The target is the hydroxymyristoyl-ACP dehydratase of a Myxococcales bacterium: MSAPLRRDFPTGAPRRERDDDRERVTVAVEVPADMLYFSGHFPGYPILPGVAQLVPLVVGQIRGAWADLERPRRLSRLKFRQPIFPGAQLELQLERRGDAARVQFRLLRDGRTCSEGAVDYTPAAA

The starting design is an 86-residue minibinder: SLLFSQLRSENPDDDNEENSSYVLTIVSEKATLEATRRGKKKRFFKQKKGGKEVELTLDEFIAELRKVLKGLPKEVIEDYVEFVRI

Here is the predicted structure of the unmutated complex.
């Protein structure tokens, strides 16, 4: 294993579904053991940091899903229920109601929630 | 000099969303940095080993954060900085 450490999460194509006023985006996510986020965190017990889950993954995927949501301003109702280990295969669920400036997220493994919360964005100026 | 970092939530099951909070703790050999969010209020602190806790501005905290995280990949450092700015 002499290749450079991996920066980006491998992801599948986003699946977008709409039901009434709710829009849901679902993304398959892989967490390879050679991601740079595991370097030095923690020796003998590597865990994907919450910052890595929230910034490059959750906020990054929201930007791809909704171009009108540009500037995150608040993370709220954060819950970290299960650690995420190297080799994990996850499902990221994003949910937005109408044109709200808020996206709810859940990151699941085998149908069980690992982390969840909401990201609030700066409302668009009129 | 980074010894430990952790992001954890406080009151995650509170019915009132504005009471939910999170704490990012960064521990080094010389100091502990702490970024907190409770509702809409963000606060940032530094405590040198054996010293008193000092509240920092956002910009001061980011400067201290970069010092403590020196040695990690640049992309990881910038993810922490971006998190703190949210």
């Amino acid at each position: 294993m002499s290749a450079p450490l991996r920066r980006d999460f491998p992801t599948g194509a986003p699946r977008r579904e709409r039901d009434d006023d709710r829009e849901r985006v679902t993304v398959a996510v892989e967490v390879p053991a050679d991601m740079l986020y595991f370097s030095g965190h923690f020796p003998g017990y590597p865990i994907l940091p919450g910052v890595a889950q929230l910034v490059p993954l959750v906020v990054g995927q929201i930007r791809g899903a909704w171009a009108d949501l540009e500037r995150p301003r608040r993370l709220s109702r954060l819950k970290f229920r299960q650690p995420i280990f190297p080799g994990a295969q996850l499902e990221l669920q994003l949910e937005r109601r109408g044109d709200a400036a808020r996206v709810q997220f859940r990151l699941l493994r085998d149908g069980r929630t690992c982390s969840e919360g909401a990201v609030d964005y700066t409302p668009a100026a009129a | 000099s980074l010894l430990f970092s952790q992001l954890r939530s406080e009151n995650p099951d509170d019915d009132n969303e504005e009471n939910s909070s999170y704490v990012l703790t960064i521990v080094s050999e010389k100091a502990t940095l702490e970024a907190t969010r409770r509702g809409k209020k963000k606060r940032f602190f530094k405590q040198k080993k054996g010293g008193k806790e000092v509240e920092l501005t956002l910009d001061e905290f980011i400067a201290e954060l970069r010092k403590v995280l020196k040695g990690l990949p640049k992309e990881v450092i910038e993810d922490y900085v971006e998190f703190v700015r949210i």

The site combines a hydrophobic patch (target Val51, Leu54, Val55, Leu75, Leu78 and Phe80), a basic rim (target Arg73, Arg74, Arg77, Lys79 and Arg102) and a loop from target Ser39 to Pro43. The binder covers the patch with its first two strands and second helix. All structures and changes in binding here are computational predictions, not laboratory observations. Each variant is built on the incumbent, the best design so far, and compared with it. Residues not marked as the target's are the binder's.

Lys40→Gln with Ile86→Gln gives a much lower predicted affinity. The C-terminal isoleucine rests against target Pro72, Arg73 and Arg74, whereas glutamine keeps only the proline. Loop position 40 merely grazes the target either way, so lost nonpolar packing at 86 is the likelier cause.

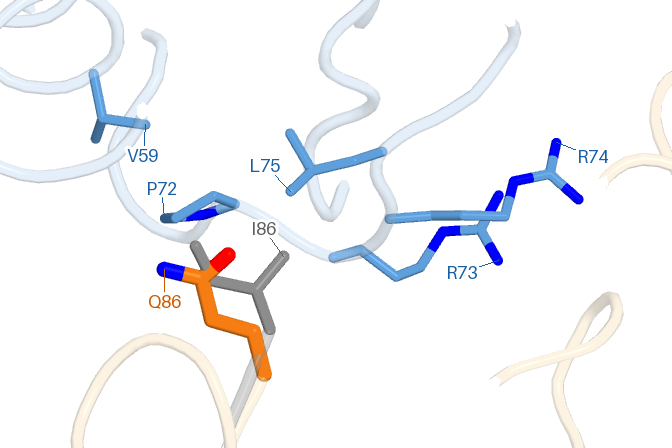
Ile86→Gln near target Pro72, Arg73 and Arg74, with the old side chain gray, the new orange and target residues blue. In every panel, a dashed line is a polar contact in that particular model; the text follows the consensus of the predictions, so the two can differ.

Phe4→Met with Tyr22→Met leaves predicted affinity about level, and the incumbent stays. In the first strand, Met4 loosens the contact with target Phe42. In the second, Met22 covers target Leu75 and Leu78 as tyrosine did, suggesting that this contact needs no ring.

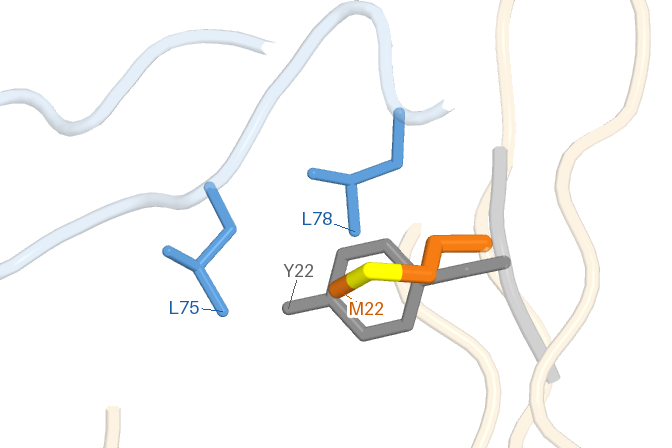
Tyr22→Met beside target Leu75 and Leu78.

With Leu7→Phe and Pro12→Trp, predicted affinity is lower. In the first strand, Phe7 keeps target Gly50 and Phe80 and adds target Val51 and Leu54. In the following loop, however, Trp12 loses proline's contact with target Lys79, and Asp13 loses its salt bridge there. Those losses may outweigh the extra packing.

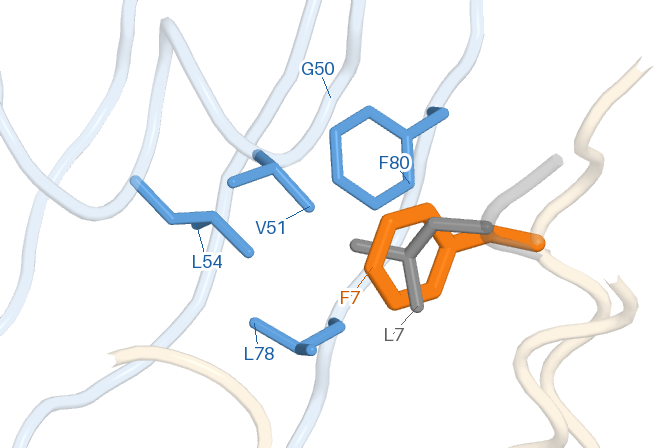
Leu7→Phe among target Gly50, Val51, Leu54 and Phe80.

Ser9→Lys with Glu17→Trp lowers predicted affinity. Serine's hydrogen bond to the backbone of target Leu78 disappears, as does glutamate's salt bridge with target Arg102. Trp17 gains a backbone hydrogen bond to target Arg77, apparently too little to compensate.

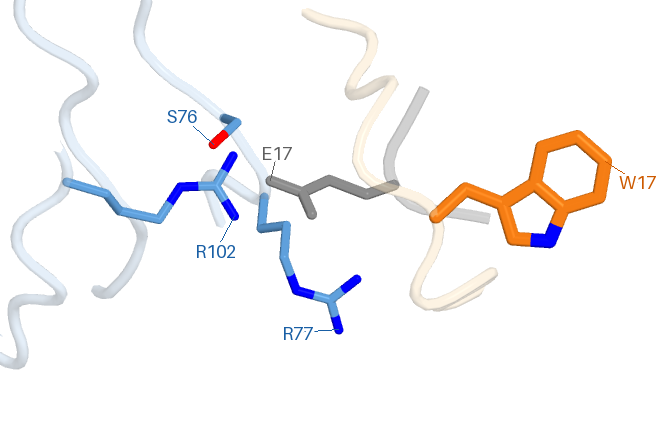
Glu17→Trp near target Arg77 and Arg102.

Glu17→Met with Tyr22→Leu makes little difference to predicted affinity and is not kept. Met17 trades the salt bridge with target Arg102 for contact with target Arg74, so that bridge seems replaceable. Leu22 still meets target Leu75 and Leu78.

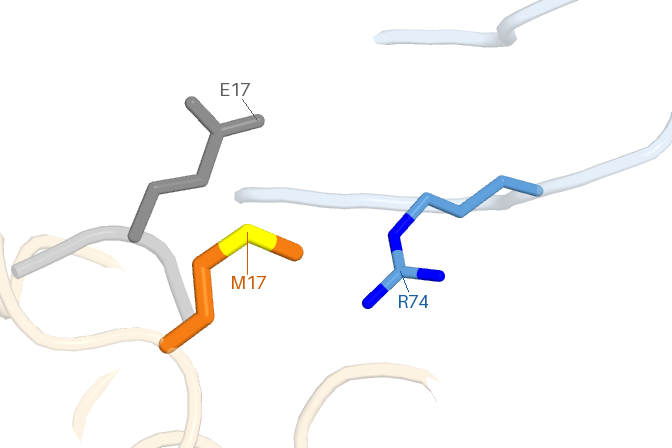
Glu17→Met near target Arg74, with the old binder laid onto the new pose.

For Leu2→Asn with Ser20→Asp, predicted affinity is higher, and this variant becomes the incumbent. Where serine only skimmed the rim, loop residue Asp20 pairs with target Arg74, lies against target Ser76 and Arg77, and hydrogen-bonds to the latter's backbone. An acid plausibly suits this basic surface. Position 2 has no stable contact before or after, though its contribution cannot be separated.

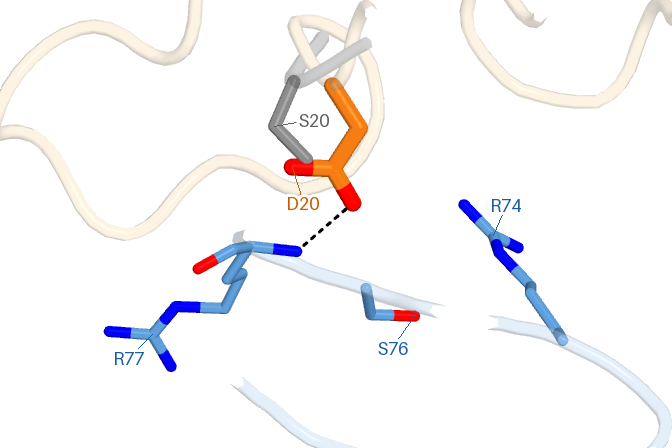
Ser20→Asp beside target Arg74, Ser76 and Arg77.

Asn11→Trp with Tyr22→Met sends predicted affinity much lower. The variant cannot be placed reliably on the target, so contacts offer no explanation. Since Met22 was tolerated earlier, suspicion falls on the bulky tryptophan in the loop, where asparagine only brushed target Lys79.

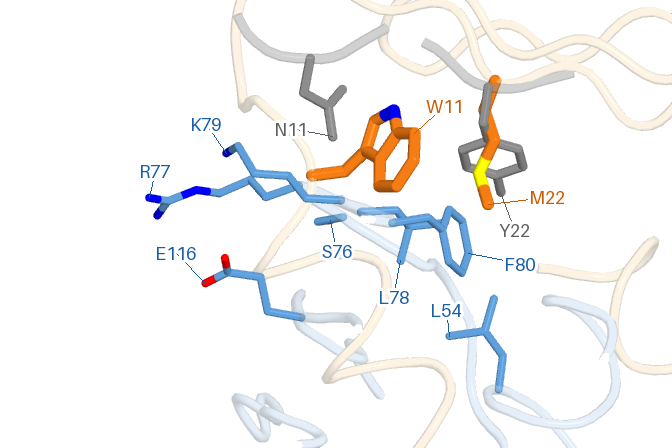
Asn11→Trp and Tyr22→Met laid onto the earlier design's pose, near target Arg77, Leu78 and Lys79.

Phe4→Trp with Ile86→Gln yields a far lower predicted affinity. Trp4 still meets target Phe42, but Gln86 largely lets go of target Pro72 through Leu75. The binder shifts, parting Leu7 from target Gly50 and Tyr22 from target Leu75. This suggests that Ile86 helps hold the pose.

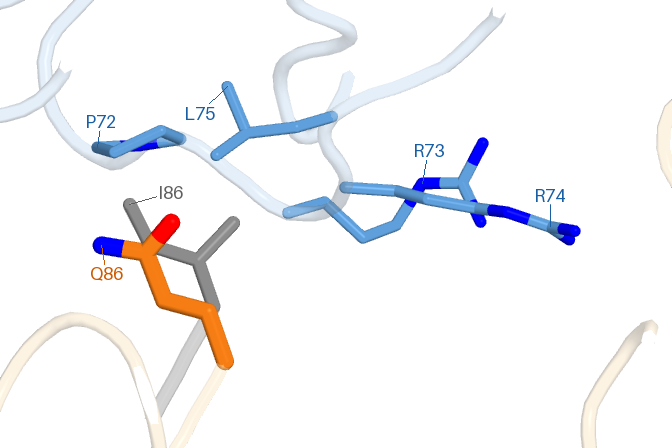
Ile86→Gln beside target Pro72 through Leu75.

Leu7→Ile with Leu72→His raises predicted affinity, and both swaps carry forward. Ile7 touches target Gly50 and Phe80 just as leucine did, while loop residue 72 loses contact with target His41, so the direct contacts do not explain the gain. Isoleucine's preference for strands may help position the next loop, where Pro12 gains a backbone hydrogen bond to target Arg77 and Asp13 bridges to target Lys79.

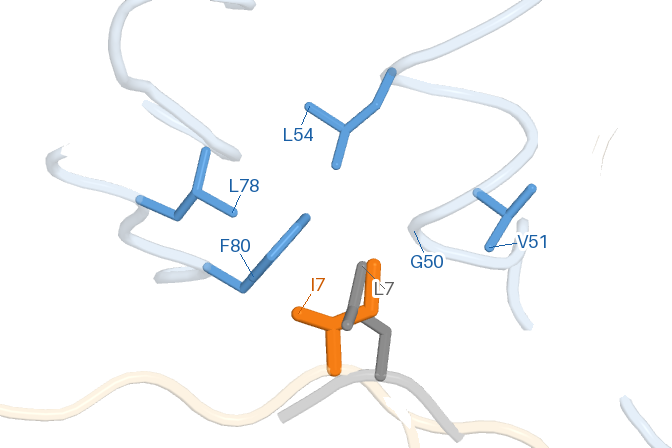
Leu7→Ile near target Gly50 and Phe80.

After Ser5→Val and Phe83→Leu, predicted affinity is much lower. From the second helix, Phe83 spans target Val51, Leu54, Val55 and Leu75; leucine reaches only the valines, probably underfilling the patch. In the first strand, Val5 adds a backbone hydrogen bond to target Tyr45, but Ser9 loses its bond to target Leu78, so either swap may contribute.

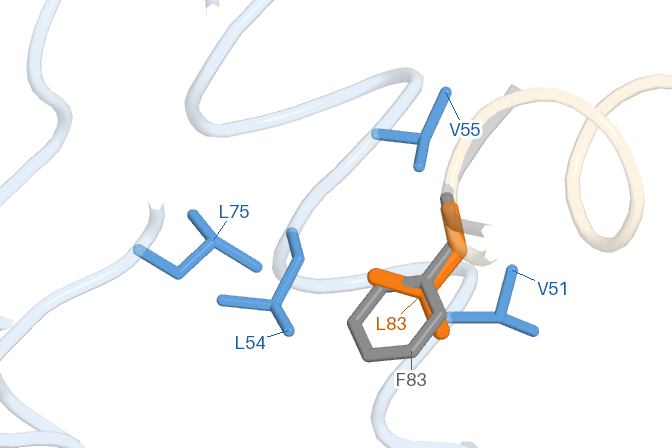
Phe83→Leu among target Val51, Leu54, Val55 and Leu75.

Tyr80→Trp with Ile86→Asn lowers predicted affinity sharply. On the helix, Trp80 keeps target Val51 and adds target Pro49, but Asn86 retains only target Arg73. Again a polar amide seems a poor substitute for the terminal isoleucine.

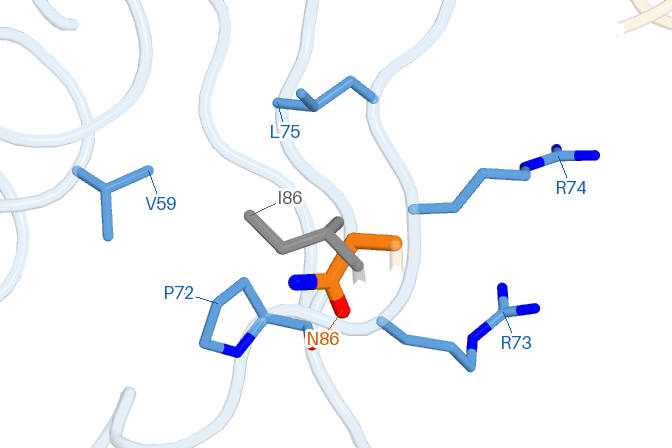
Ile86→Asn beside target Pro72 through Leu75.

The variant with Ser9→Ile and Gly71→Gln has lower predicted affinity. Ile9 lies against target Leu78 and Phe80 but has no hydroxyl to bond with the target backbone, and Pro12 comes away from the rim. Loop position 71 makes no lasting contact either way, which points to the loss of serine.

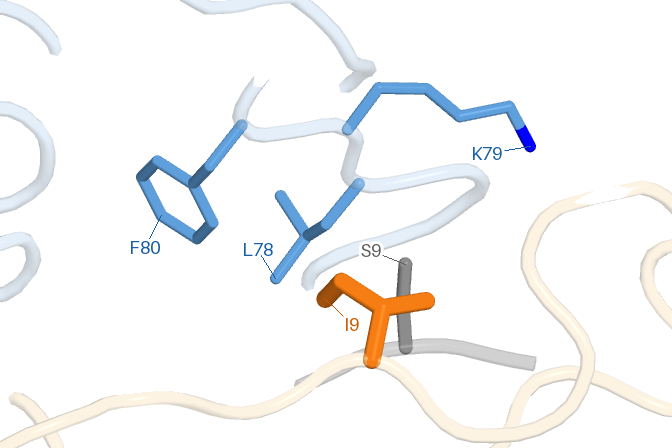
Ser9→Ile near target Leu78, Lys79 and Phe80.

Lys40→Asp with Phe83→Tyr comes out lower in predicted affinity. Asp40 gains a salt bridge with target Arg74, yet Tyr83 loses target Val55 and Pro12 parts from target Arg77. Placing a hydroxyl in the hydrophobic patch may cost more than the charge pair returns.

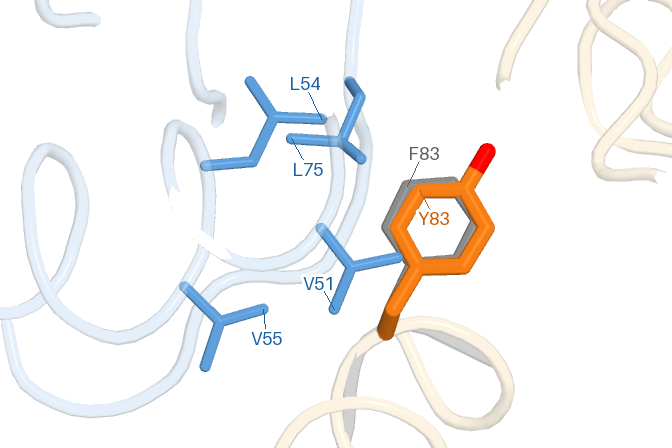
Phe83→Tyr among target Val51, Leu54, Val55 and Leu75.

With Leu3→Tyr and Asp79→Thr, predicted affinity is higher, making this the incumbent. Leucine hardly reached the target loop, whereas Tyr3 settles against target Gly40 and His41 and bonds backbone to backbone with the glycine. Its neighbors engage too: Asn2 with target Phe42, and Phe4 with target His41 and Ile47. On the helix, Thr79 gives up a hydrogen bond to target Tyr37 but adds target Val51 to its contacts with target Val55 and Pro56. Both a better seated N-terminus and less charge over the patch could help.

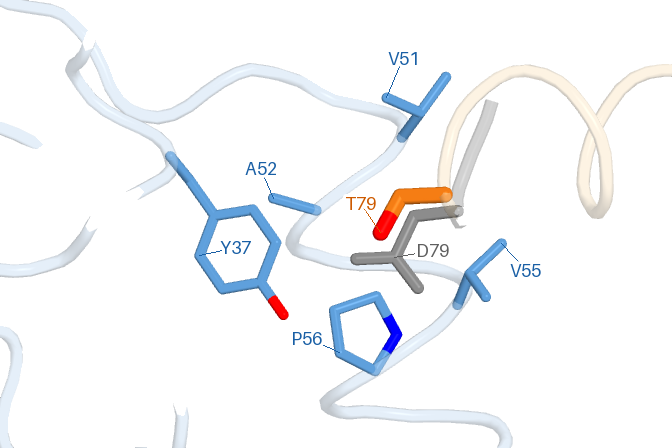
Asp79→Thr near target Tyr37, Val51, Val55 and Pro56.

Arg37→Val with His72→Leu leaves predicted affinity essentially unchanged, and neither is kept. In the third strand, valine forfeits a hydrogen bond to the backbone of target Arg73 and contact with target Arg74, but also removes a like charge beside it; these effects may cancel. His72, which by now hydrogen-bonds to target Ser39, gives way to simple packing there.

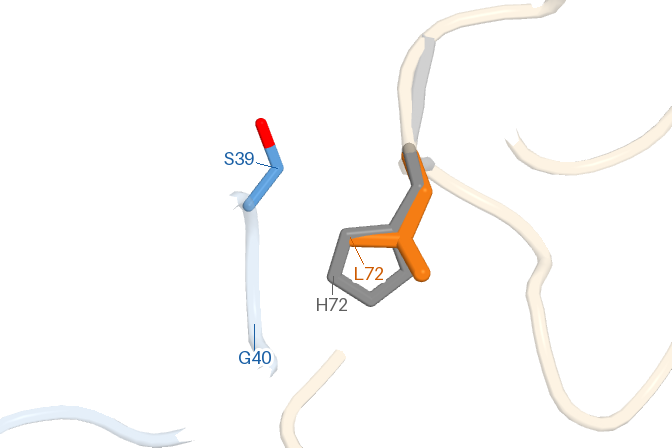
His72→Leu beside target Ser39 and Gly40.

Tyr3→His with Glu82→Met lowers predicted affinity. His3 preserves the backbone bond to target Gly40 but no longer packs against it. On the helix, Met82 keeps target Val55 and adds target Pro72, while Pro12 loses its packing along the rim. The smaller ring at 3 is one possible cause.

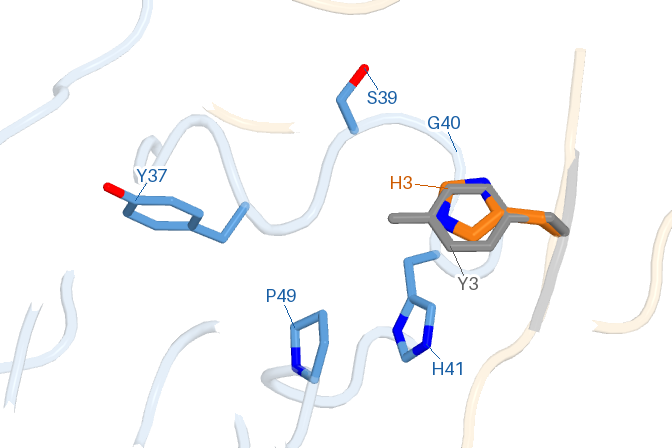
Tyr3→His near target Gly40 and His41.

For Phe4→Ser with Ile7→Thr, predicted affinity is far lower. Ser4 touches target Phe42 in place of target His41 and Ile47, and Thr7 keeps target Phe80 but loses target Gly50. Together, these small polar side chains probably strip too much hydrophobic surface from the first strand.

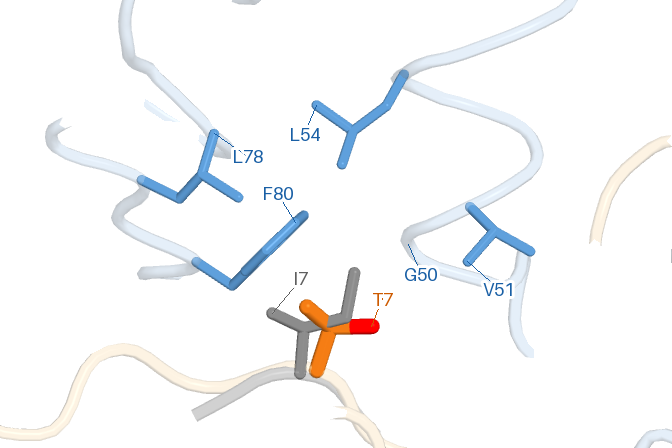
Ile7→Thr near target Gly50 and Phe80.

Tyr3→Arg with Arg37→Asn gives a lower predicted affinity. Arg3 loses the backbone bond to target Gly40 and only skims the loop, while Asn2 and Phe4 slip off target Phe42 and Ile47, respectively. Asn37 drops the bond to target Arg73, but losing that was tolerated earlier, so position 3 is the likelier cause.

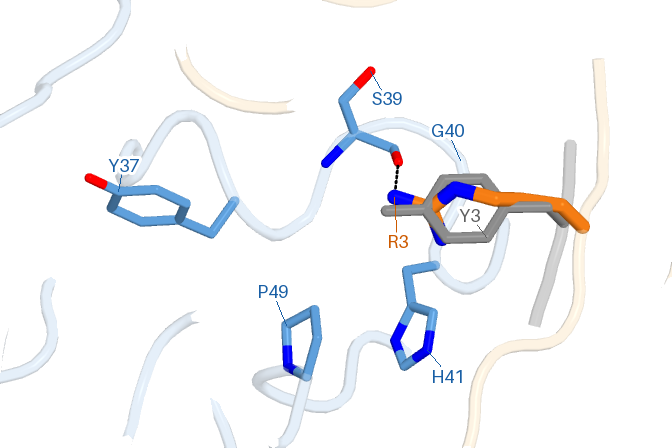
Tyr3→Arg near target Gly40 and His41.

The best design carries Leu2→Asn, Leu3→Tyr, Leu7→Ile, Ser20→Asp, Leu72→His and Asp79→Thr. Its predicted affinity is much higher than the start's, and its interface is modelled with confidence.

Its sequence is: SNYFSQIRSENPDDDNEENDSYVLTIVSEKATLEATRRGKKKRFFKQKKGGKEVELTLDEFIAELRKVLKGHPKEVIETYVEFVRI

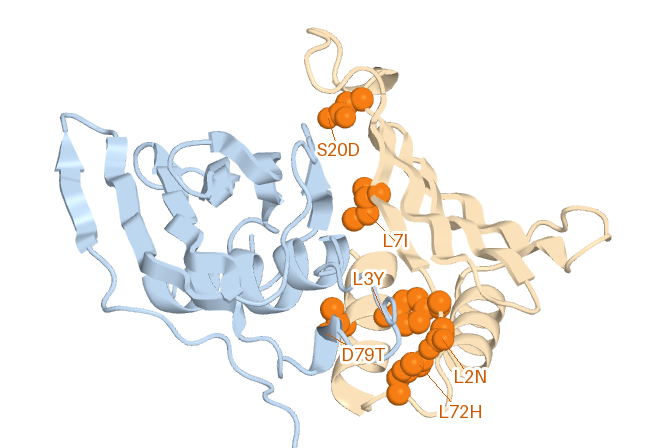
The final complex, with the target pale blue, the binder pale orange and side chains that differ from the start as orange spheres.

The predictions favor a nonpolar center with specific polar contacts around it, although swaps always came in pairs, so each position's role is inferred. The center appears to need Phe83 across target Val51, Leu54, Val55 and Leu75, Ile86 against target Pro72 through Leu75, and hydrophobic residues at 4 and 7, with isoleucine preferred at 7 and uncharged threonine at 79. At the edges, they favor Tyr3 on target Gly40 and His41, a small hydroxyl at 9 for the backbone of target Leu78, and Pro12 and Asp20 along the basic rim. Positions 17, 22, 37 and 72 look more permissive. The predictions argue against amides at 86, leucine or tyrosine at 83, small polar residues at 4 and 7 together, histidine or arginine at 3, lysine or isoleucine at 9, and tryptophan in the loop facing the rim.